User: The target is a bacterial protein containing a putative restriction endonuclease domain, and the binder is an 82-residue minibinder.

Target sequence: MAAPAPPTRWTAAMVRALPDDRKRYEVIDGGLLVTPSPTGLHQRAVSRLIVLLDPYVNACGLGTVLASPADIELDREGYVQPDVFVTGLLGGREAVAWNSGAPYLLFVEVLSPSTARSDRIIKRRRFQRAGIPEYWIIDLDARSIERWRPSDERPEILTEAIAWQPDPRHPPLTIELPAYFAKVHAEARPAP

Starting binder sequence: SDHIDPLRIKAAMDQFMADNPGGDIEVMFPPDAGTVTVYTADKDGEEPHRTVASADPEELTRKIVKAIQELDQIVRDKAAAQ

Modelled complex:
């Protein structure tokens, strides 16, 4: 059978067969998104967030904090690489692999100028349908986090603090957003 | 080739990013559509874009690369005019 030209629907298997060219390839309901490598400011936002999430996740025994590149297969036509994500426990233990059946506790995307449409609409709807308990969209320019839960019809826009409590048996993690964004932005410029 | 050429598209995207500091680019293949849209953003927040289509994968690759190159020139020309 001849390959279709061009493909009308993309699958996770089709993306896995692509050459490793260091681009980010994502599939949302059969549509393909291709984006360049992240900027230094984007990478700072990811790194600073991991530093805040990881001690809490470990101290509370909640699971594992991970970052892309990591390919999460939501289904045959759903293949995503969230900038940061948190997996829960599988059988009471940390899962080493993400596509393992462990639940996902949090997905995070850091906006870039060209991806705002895909992050706020296309990916958001898909993640809500997948039942991801919290989805955060970090806006570096507005210095805000947009939070979505599966049943939300409108986002929660947060500028001062975000409280994250994936397990009610533990107190929430509170991230002070002005401090977070100040650290992300203060080291973004290269020295002359 | 029987499918689009991701390496030629990647090379054009990389050239756009090198030519346009502070800019951004995304290539989107909507499901069940015969179209591809290239979205860009310049440093001033303008979002020029192009939509192309072809049933032939080699022609589609060429149209995508050409669209990226045209957008690259548009963004560069605006920066030079400032």
């Amino acid at each position: 059978m001849a390959a279709p030209a061009p493909p009308t629907r993309w699958t996770a298997a089709m993306v896995r067969a692509l050459p490793d060219d260091r681009k980010r390839y994502e599939v949302i309901d059969g549509g393909l998104l291709v984006t360049p490598s992240p900027t230094g400011l984007h990478q700072r936002a990811v790194s600073r967030l991991i530093v805040l999430l990881d001690p809490y996740v470990n101290a509370c025994g909640l699971g594992t904090v991970l970052a892309s590149p990591a390919d999460i297969e939501l289904d045959r036509e759903g293949y995503v690489q969230p900038d940061v994500f948190v997996t829960g426990l599988l059988g009471g233990r940390e899962a080493v692999a993400w596509n393992s059946g462990a639940p996902y506790l949090l997905f995070v995307e850091v906006l870039s100028p060209s991806t705002a449409r895909s992050d706020r609409i296309i990916k958001r709807r898909r993640f809500q349908r997948a039942g991801i308990p919290e989805y955060w969209i970090i806006d570096l320019d507005a210095r805000s986090i947009e939070r979505w839960r599966p049943s939300d019809e409108r986002p929660e826009i947060l500028t001062e603090a975000i409280a994250w409590q994936p397990d009610p048996r533990h107190p929430p993690l509170t991230i002070e957003l002005p401090a977070y964004f100040a650290k992300v932005h203060a080291e973004a410029r290269p020295a002359p | 080739s029987d499918h689009i050429d991701p390496l030629r598209i990647k090379a054009a995207m990389d050239q756009f990013m090198a030519d346009n500091p502070g800019g951004d680019i995304e290539v989107m293949f909507p499901p069940d559509a015969g179209t591809v849209t290239v979205y860009t953003a310049d440093k001033d927040g303008e979002e020029p874009h192009r939509t192309v289509a072809s049933a032939d994968p080699e022609e589609l690759t060429r149209k995508i690369v050409k669209a990226i190159q045209e957008l690259d020139q548009i963004v560069r020309d605006k920066a030079a005019a400032q």

What site does the binder cover?

Reply: It lies along the target strand running from G31 to T35, pairing its own first strand with that backbone. Around this pairing, it meets the target's N-terminal loop, the loop carrying K23, and the helical region from P113 to I122. All structures and binding outcomes here are computed, not measured.

User: Binder D32 sits in a loop, resting against target R9 and forming a salt bridge with it. How does binding shift, if at all, with D32E?

Reply: Predicted binding shifts downward, so the starting design stays. The glutamate only grazes target P7 and R9, and the salt bridge is gone. The charge is the same, which suggests that the longer side chain fits this spot less well.

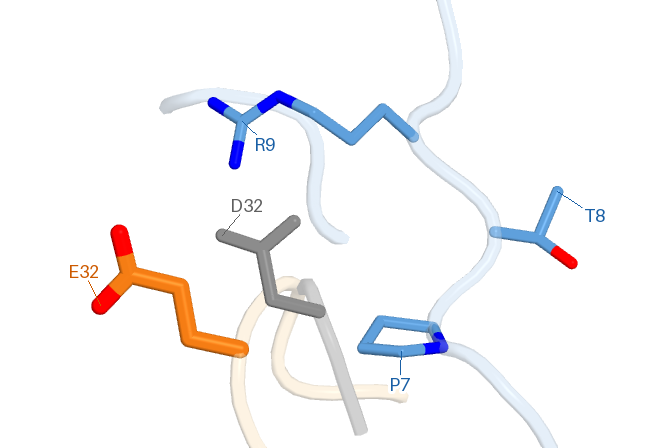
D32E beside target P7, T8 and R9, with the old side chain gray, the new one orange and target residues blue. Dashes in these pictures mark polar contacts in a single prediction; the discussion ignores those that don't recur across predictions.

User: Next door, binder P31 lies against target G30 and G31. How does P31W compare in affinity with the best design so far?

Reply: It is predicted to fall far short and is dropped. The variant has no reliable placement on the target, so its contacts are unknown. Glycines allow a close approach, and a bulky tryptophan probably cannot fit where the compact proline does. The loop may also miss proline's stiffness.

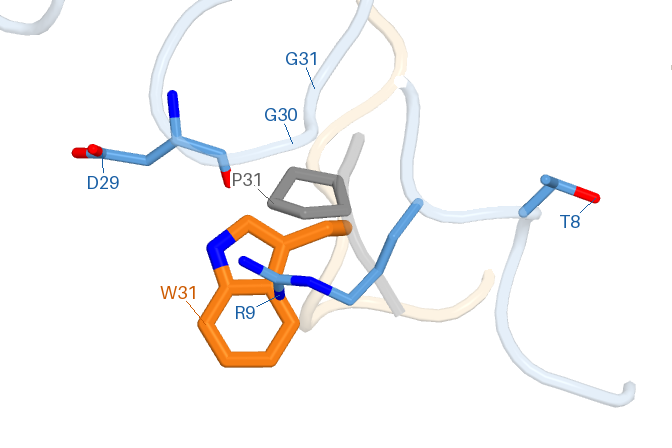
P31W with target T8, R9, D29, G30 and G31.

User: In the binder's first strand, E26 touches target T35, S114 and T115 and hydrogen-bonds to S118. Predict the direction in which E26Y shifts affinity.

Reply: Downward; affinity is expected to drop, and glutamate stays. The binder adopts a different pose, with the tyrosine hydrogen-bonding to the backbone of target I28 and contacting G31, L32, L33 and I122. The original serine- and threonine-lined spot seems to suit a flexible acid better than a large ring.

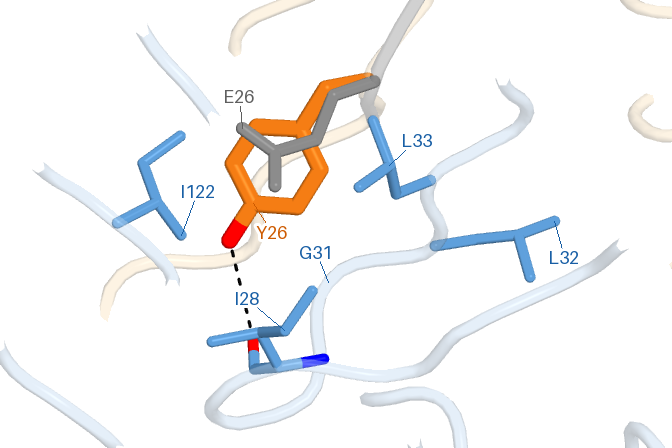
E26Y with target I28, G31, L32, L33 and I122, the old binder laid onto the new pose.

User: On the same strand, binder M28 nestles against target L33 and I122. Is M28F an upgrade?

Reply: Yes, a predicted upgrade, and it becomes the best design so far. Phenylalanine keeps those contacts and also reaches target G31 and L32. Elsewhere, binder M13 meets target P36, and binder E26 gains a salt bridge with target R117. A broad, rigid ring plausibly covers this hydrophobic patch better than flexible methionine.

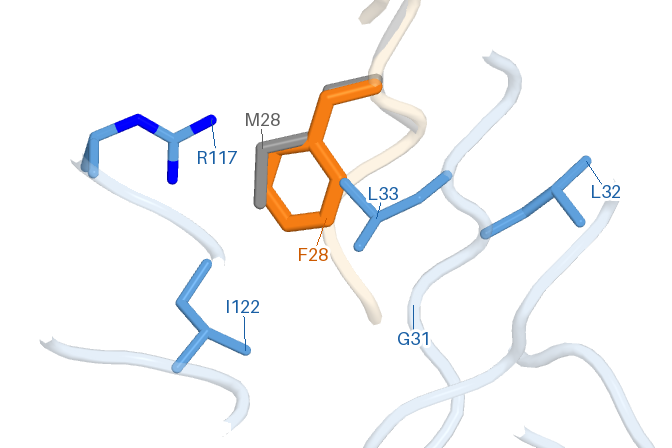
M28F with target G31, L32, L33, R117 and I122.

User: Binder A55, in a loop, just brushes target A3, P4, A5 and P6. Evaluate A55D: better binder, worse binder, or equivalent?

Reply: Equivalent in the prediction, so it is not kept. The aspartate only skims target A5. Binder A41 picks up target S114, while binder M13 loses target P36. The position is probably exposed enough for the charge to stay in water.

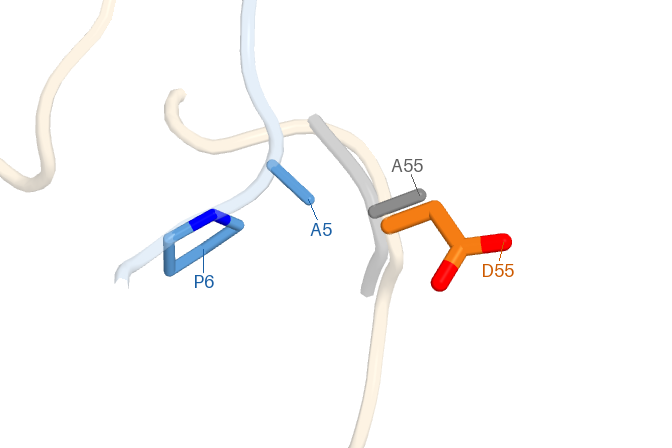
A55D with target A5 and P6.

User: With M28F in place, binder D32 has a backbone hydrogen bond to target T8, besides its packing and salt bridge with R9. Does the D32E variant of this design hold the target more tightly?

Reply: Seemingly not; its modelled grip loosens, and aspartate stays. This time glutamate preserves the packing and salt bridge with target R9, but the backbone bond to T8 disappears. In both backgrounds the longer acid gives up a polar interaction, so length appears to matter here.

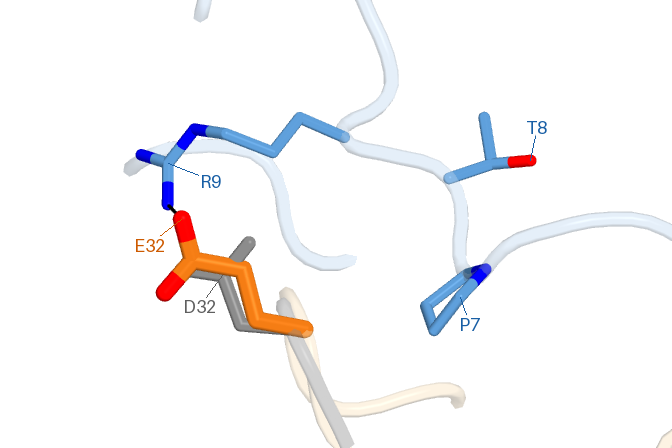
D32E with target P7, T8 and R9.

User: Binder I25, in the first strand, leans on target P36 and hydrogen-bonds through its backbone to target S114. Does I25V shift binding?

Reply: Predicted binding doesn't appreciably shift, and isoleucine is retained. Valine makes only glancing contact with target T35, P36 and S114. Both side chains are beta-branched and suit a strand, which may be why the thinner contact costs so little.

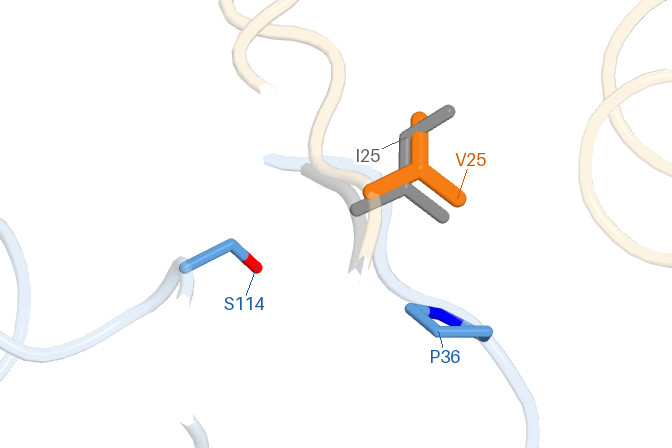
I25V with target P36 and S114.

User: Binder V27 pairs its backbone with that of target V34. How does V27D compare with the best design so far?

Reply: Its predicted affinity falls far short, and it is set aside. No dependable bound arrangement emerges. Although the original bond uses only backbone atoms, aspartate is a poor strand former, and it would probably bury a charge among hydrophobic residues.

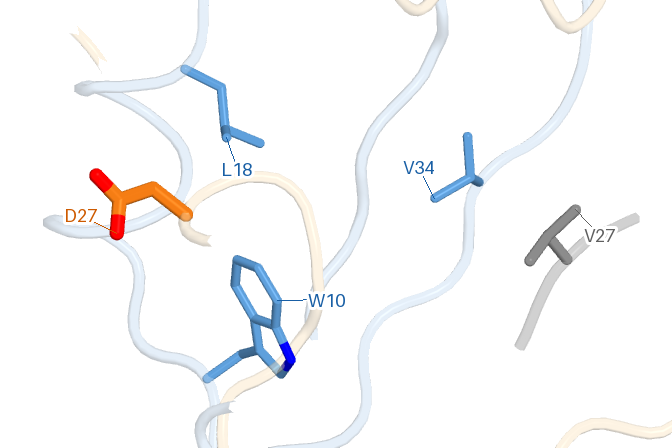
V27D with target W10, L18 and V34, the variant laid onto the earlier design's pose.

User: In the binder's first helix, L7 scarcely reaches target D21. Which way does L7V move affinity?

Reply: Neither way; computed affinity is about unchanged, so leucine stays. Valine contacts target P19, binder P6 meets target L18, and binder K10 no longer has its charge close to target K23. However, binder M13 loses target P36, and binder D32 loses its backbone bond to target T8. These gains and losses may cancel.

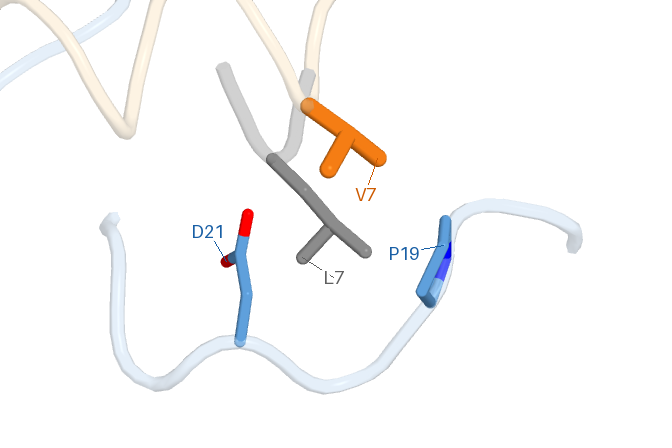
L7V with target P19 and D21.

User: Farther along that helix, binder M17 rests on target P36. Is M17W an upgrade?

Reply: No, it is predicted to be a large downgrade, and methionine stays. The binder cannot be placed with confidence. A likely explanation is that methionine bends to fit beside target P36, whereas the rigid indole crowds the interface.

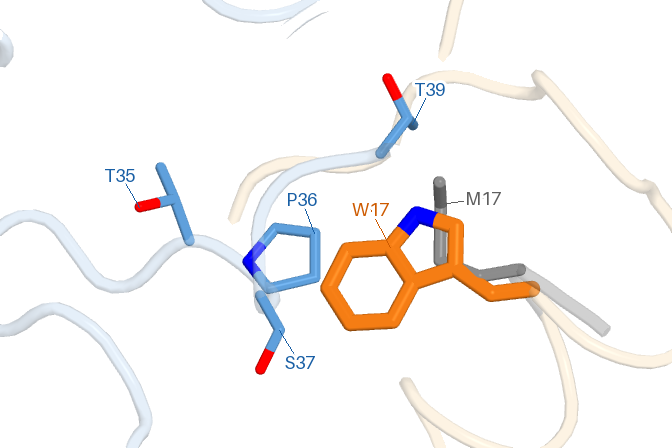
M17W with target T35, P36, S37 and T39, the variant laid onto the earlier design's pose.

User: Binder D14, in the same helix, now makes only faint contact with target K23. Is D14W better, worse or equivalent?

Reply: A far worse binder by prediction, so it is discarded. Its position on the target is too uncertain to read contacts from. Losing so faint a contact hardly explains the drop, but tryptophan may be too bulky, and it removes a negative charge near the target lysine.

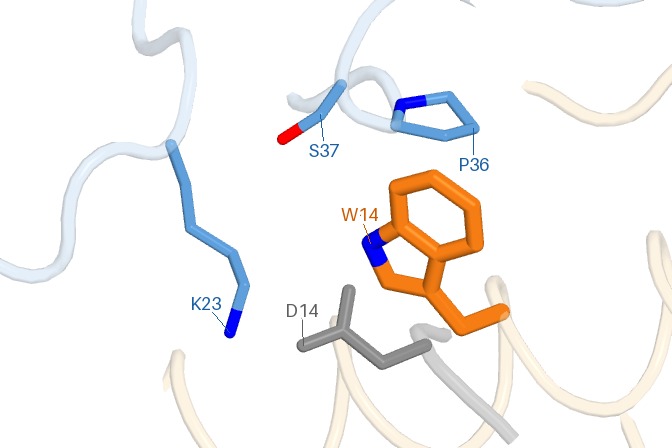
D14W with target K23, P36 and S37.

User: Binder E47 lies in a loop and grazes target P113. Does the E47L variant hold on more tightly?

Reply: Seemingly yes; predicted binding improves, and E47L joins M28F in the best design so far. The leucine itself has no consistent contact with the target. Elsewhere, binder P6 meets target L18 and binder L7 meets target P19. Similar contacts appear with L7V without a net benefit, so the contacts don't clearly explain this gain.

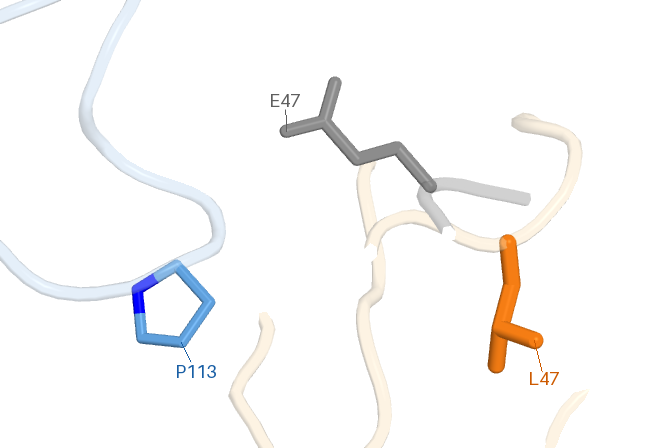
E47L with target P113.

User: Binder K10, in the first helix, lies against target D21 and K23, with its positive charge close to that of K23. How does binding shift with K10G?

Reply: Predicted binding shifts sharply upward, and the mutation is carried forward. Glycine barely reaches target K23, and binder F28 loses its contact with target L32. Glycine usually destabilizes a helix, so relief from charge repulsion or crowding probably outweighs that cost. This variant alone cannot separate those effects.

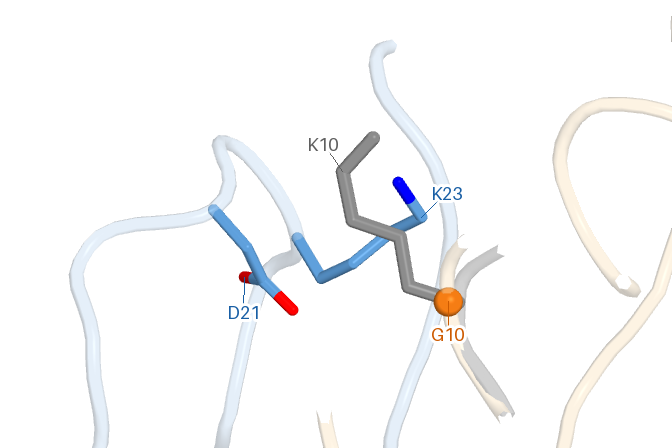
K10G with target D21 and K23.

User: In this design, binder D14 forms a salt bridge with target K23. How does D14Y compare with the best design so far?

Reply: It falls far short in predicted affinity, so aspartate stays. Tyrosine lies against target K23 and P36 and hydrogen-bonds to the backbones of R22 and S37. The backbone of binder P6 also bonds to target K23, and binder Y39 touches target S114. These additions apparently cannot make up for the lost salt bridge. Together with D14W, this suggests that a small acid suits the position better than an aromatic ring.

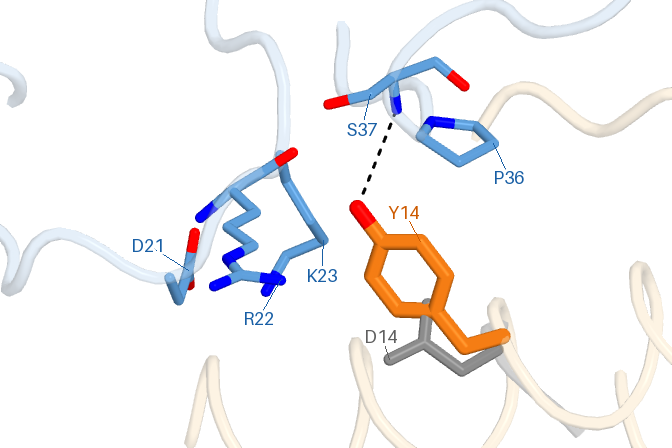
D14Y with target D21, R22, K23, P36 and S37.

User: Binder A55 now lightly touches target A5 and P6. Predict which way A55D moves affinity in this background.

Reply: Neither direction; affinity is expected to stay about the same, and alanine remains. Aspartate makes the same slight contacts, again consistent with a position at the rim of the interface.

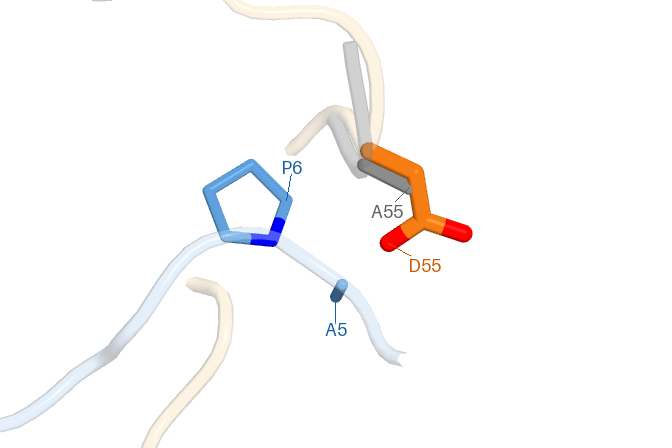
A55D with target A5 and P6.

User: Which design is best overall?

Reply: The one carrying M28F, E47L and K10G. It is predicted to bind far better than the start, and its interface is modelled with confidence.

Final sequence: SDHIDPLRIGAAMDQFMADNPGGDIEVFFPPDAGTVTVYTADKDGELPHRTVASADPEELTRKIVKAIQELDQIVRDKAAAQ

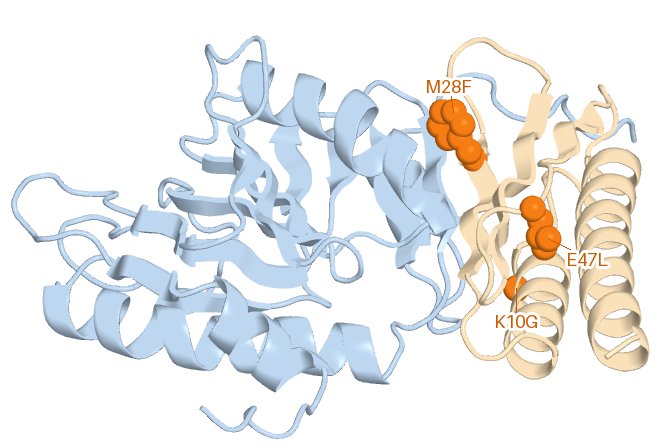
The whole final complex, with the target pale blue, the binder pale orange and the side chains that differ from the start as orange spheres.

User: What does this target want from a binder?

Reply: The predictions favor a paired strand at the center, with the backbones of binder V27 and F29 bonded to target V34 and L32. Along that binder strand, they favor glutamate at 26 near target S118, a hydrophobic strand former at 27, and an aromatic ring at 28 over target L33 and I122. In the following loop, they prefer compact P31 against the target's glycines and the short acid D32 at target R9.

In the binder's first helix, they favor flexible M17 on target P36 and acidic D14 facing target K23, with glycine rather than lysine at 10. Leucine is preferred to glutamate at binder position 47, for unclear reasons, while positions 7, 25 and 55 tolerate the mutations tried. Binder D24 and Y39 add hydrogen bonds around the target's helical region, though no variant tests them.

The predictions argue against a lysine crowding target K23, an acid at binder position 27, a longer acid at 32, and large aromatic rings at 14, 17, 26 or 31, even where such a ring makes new contacts.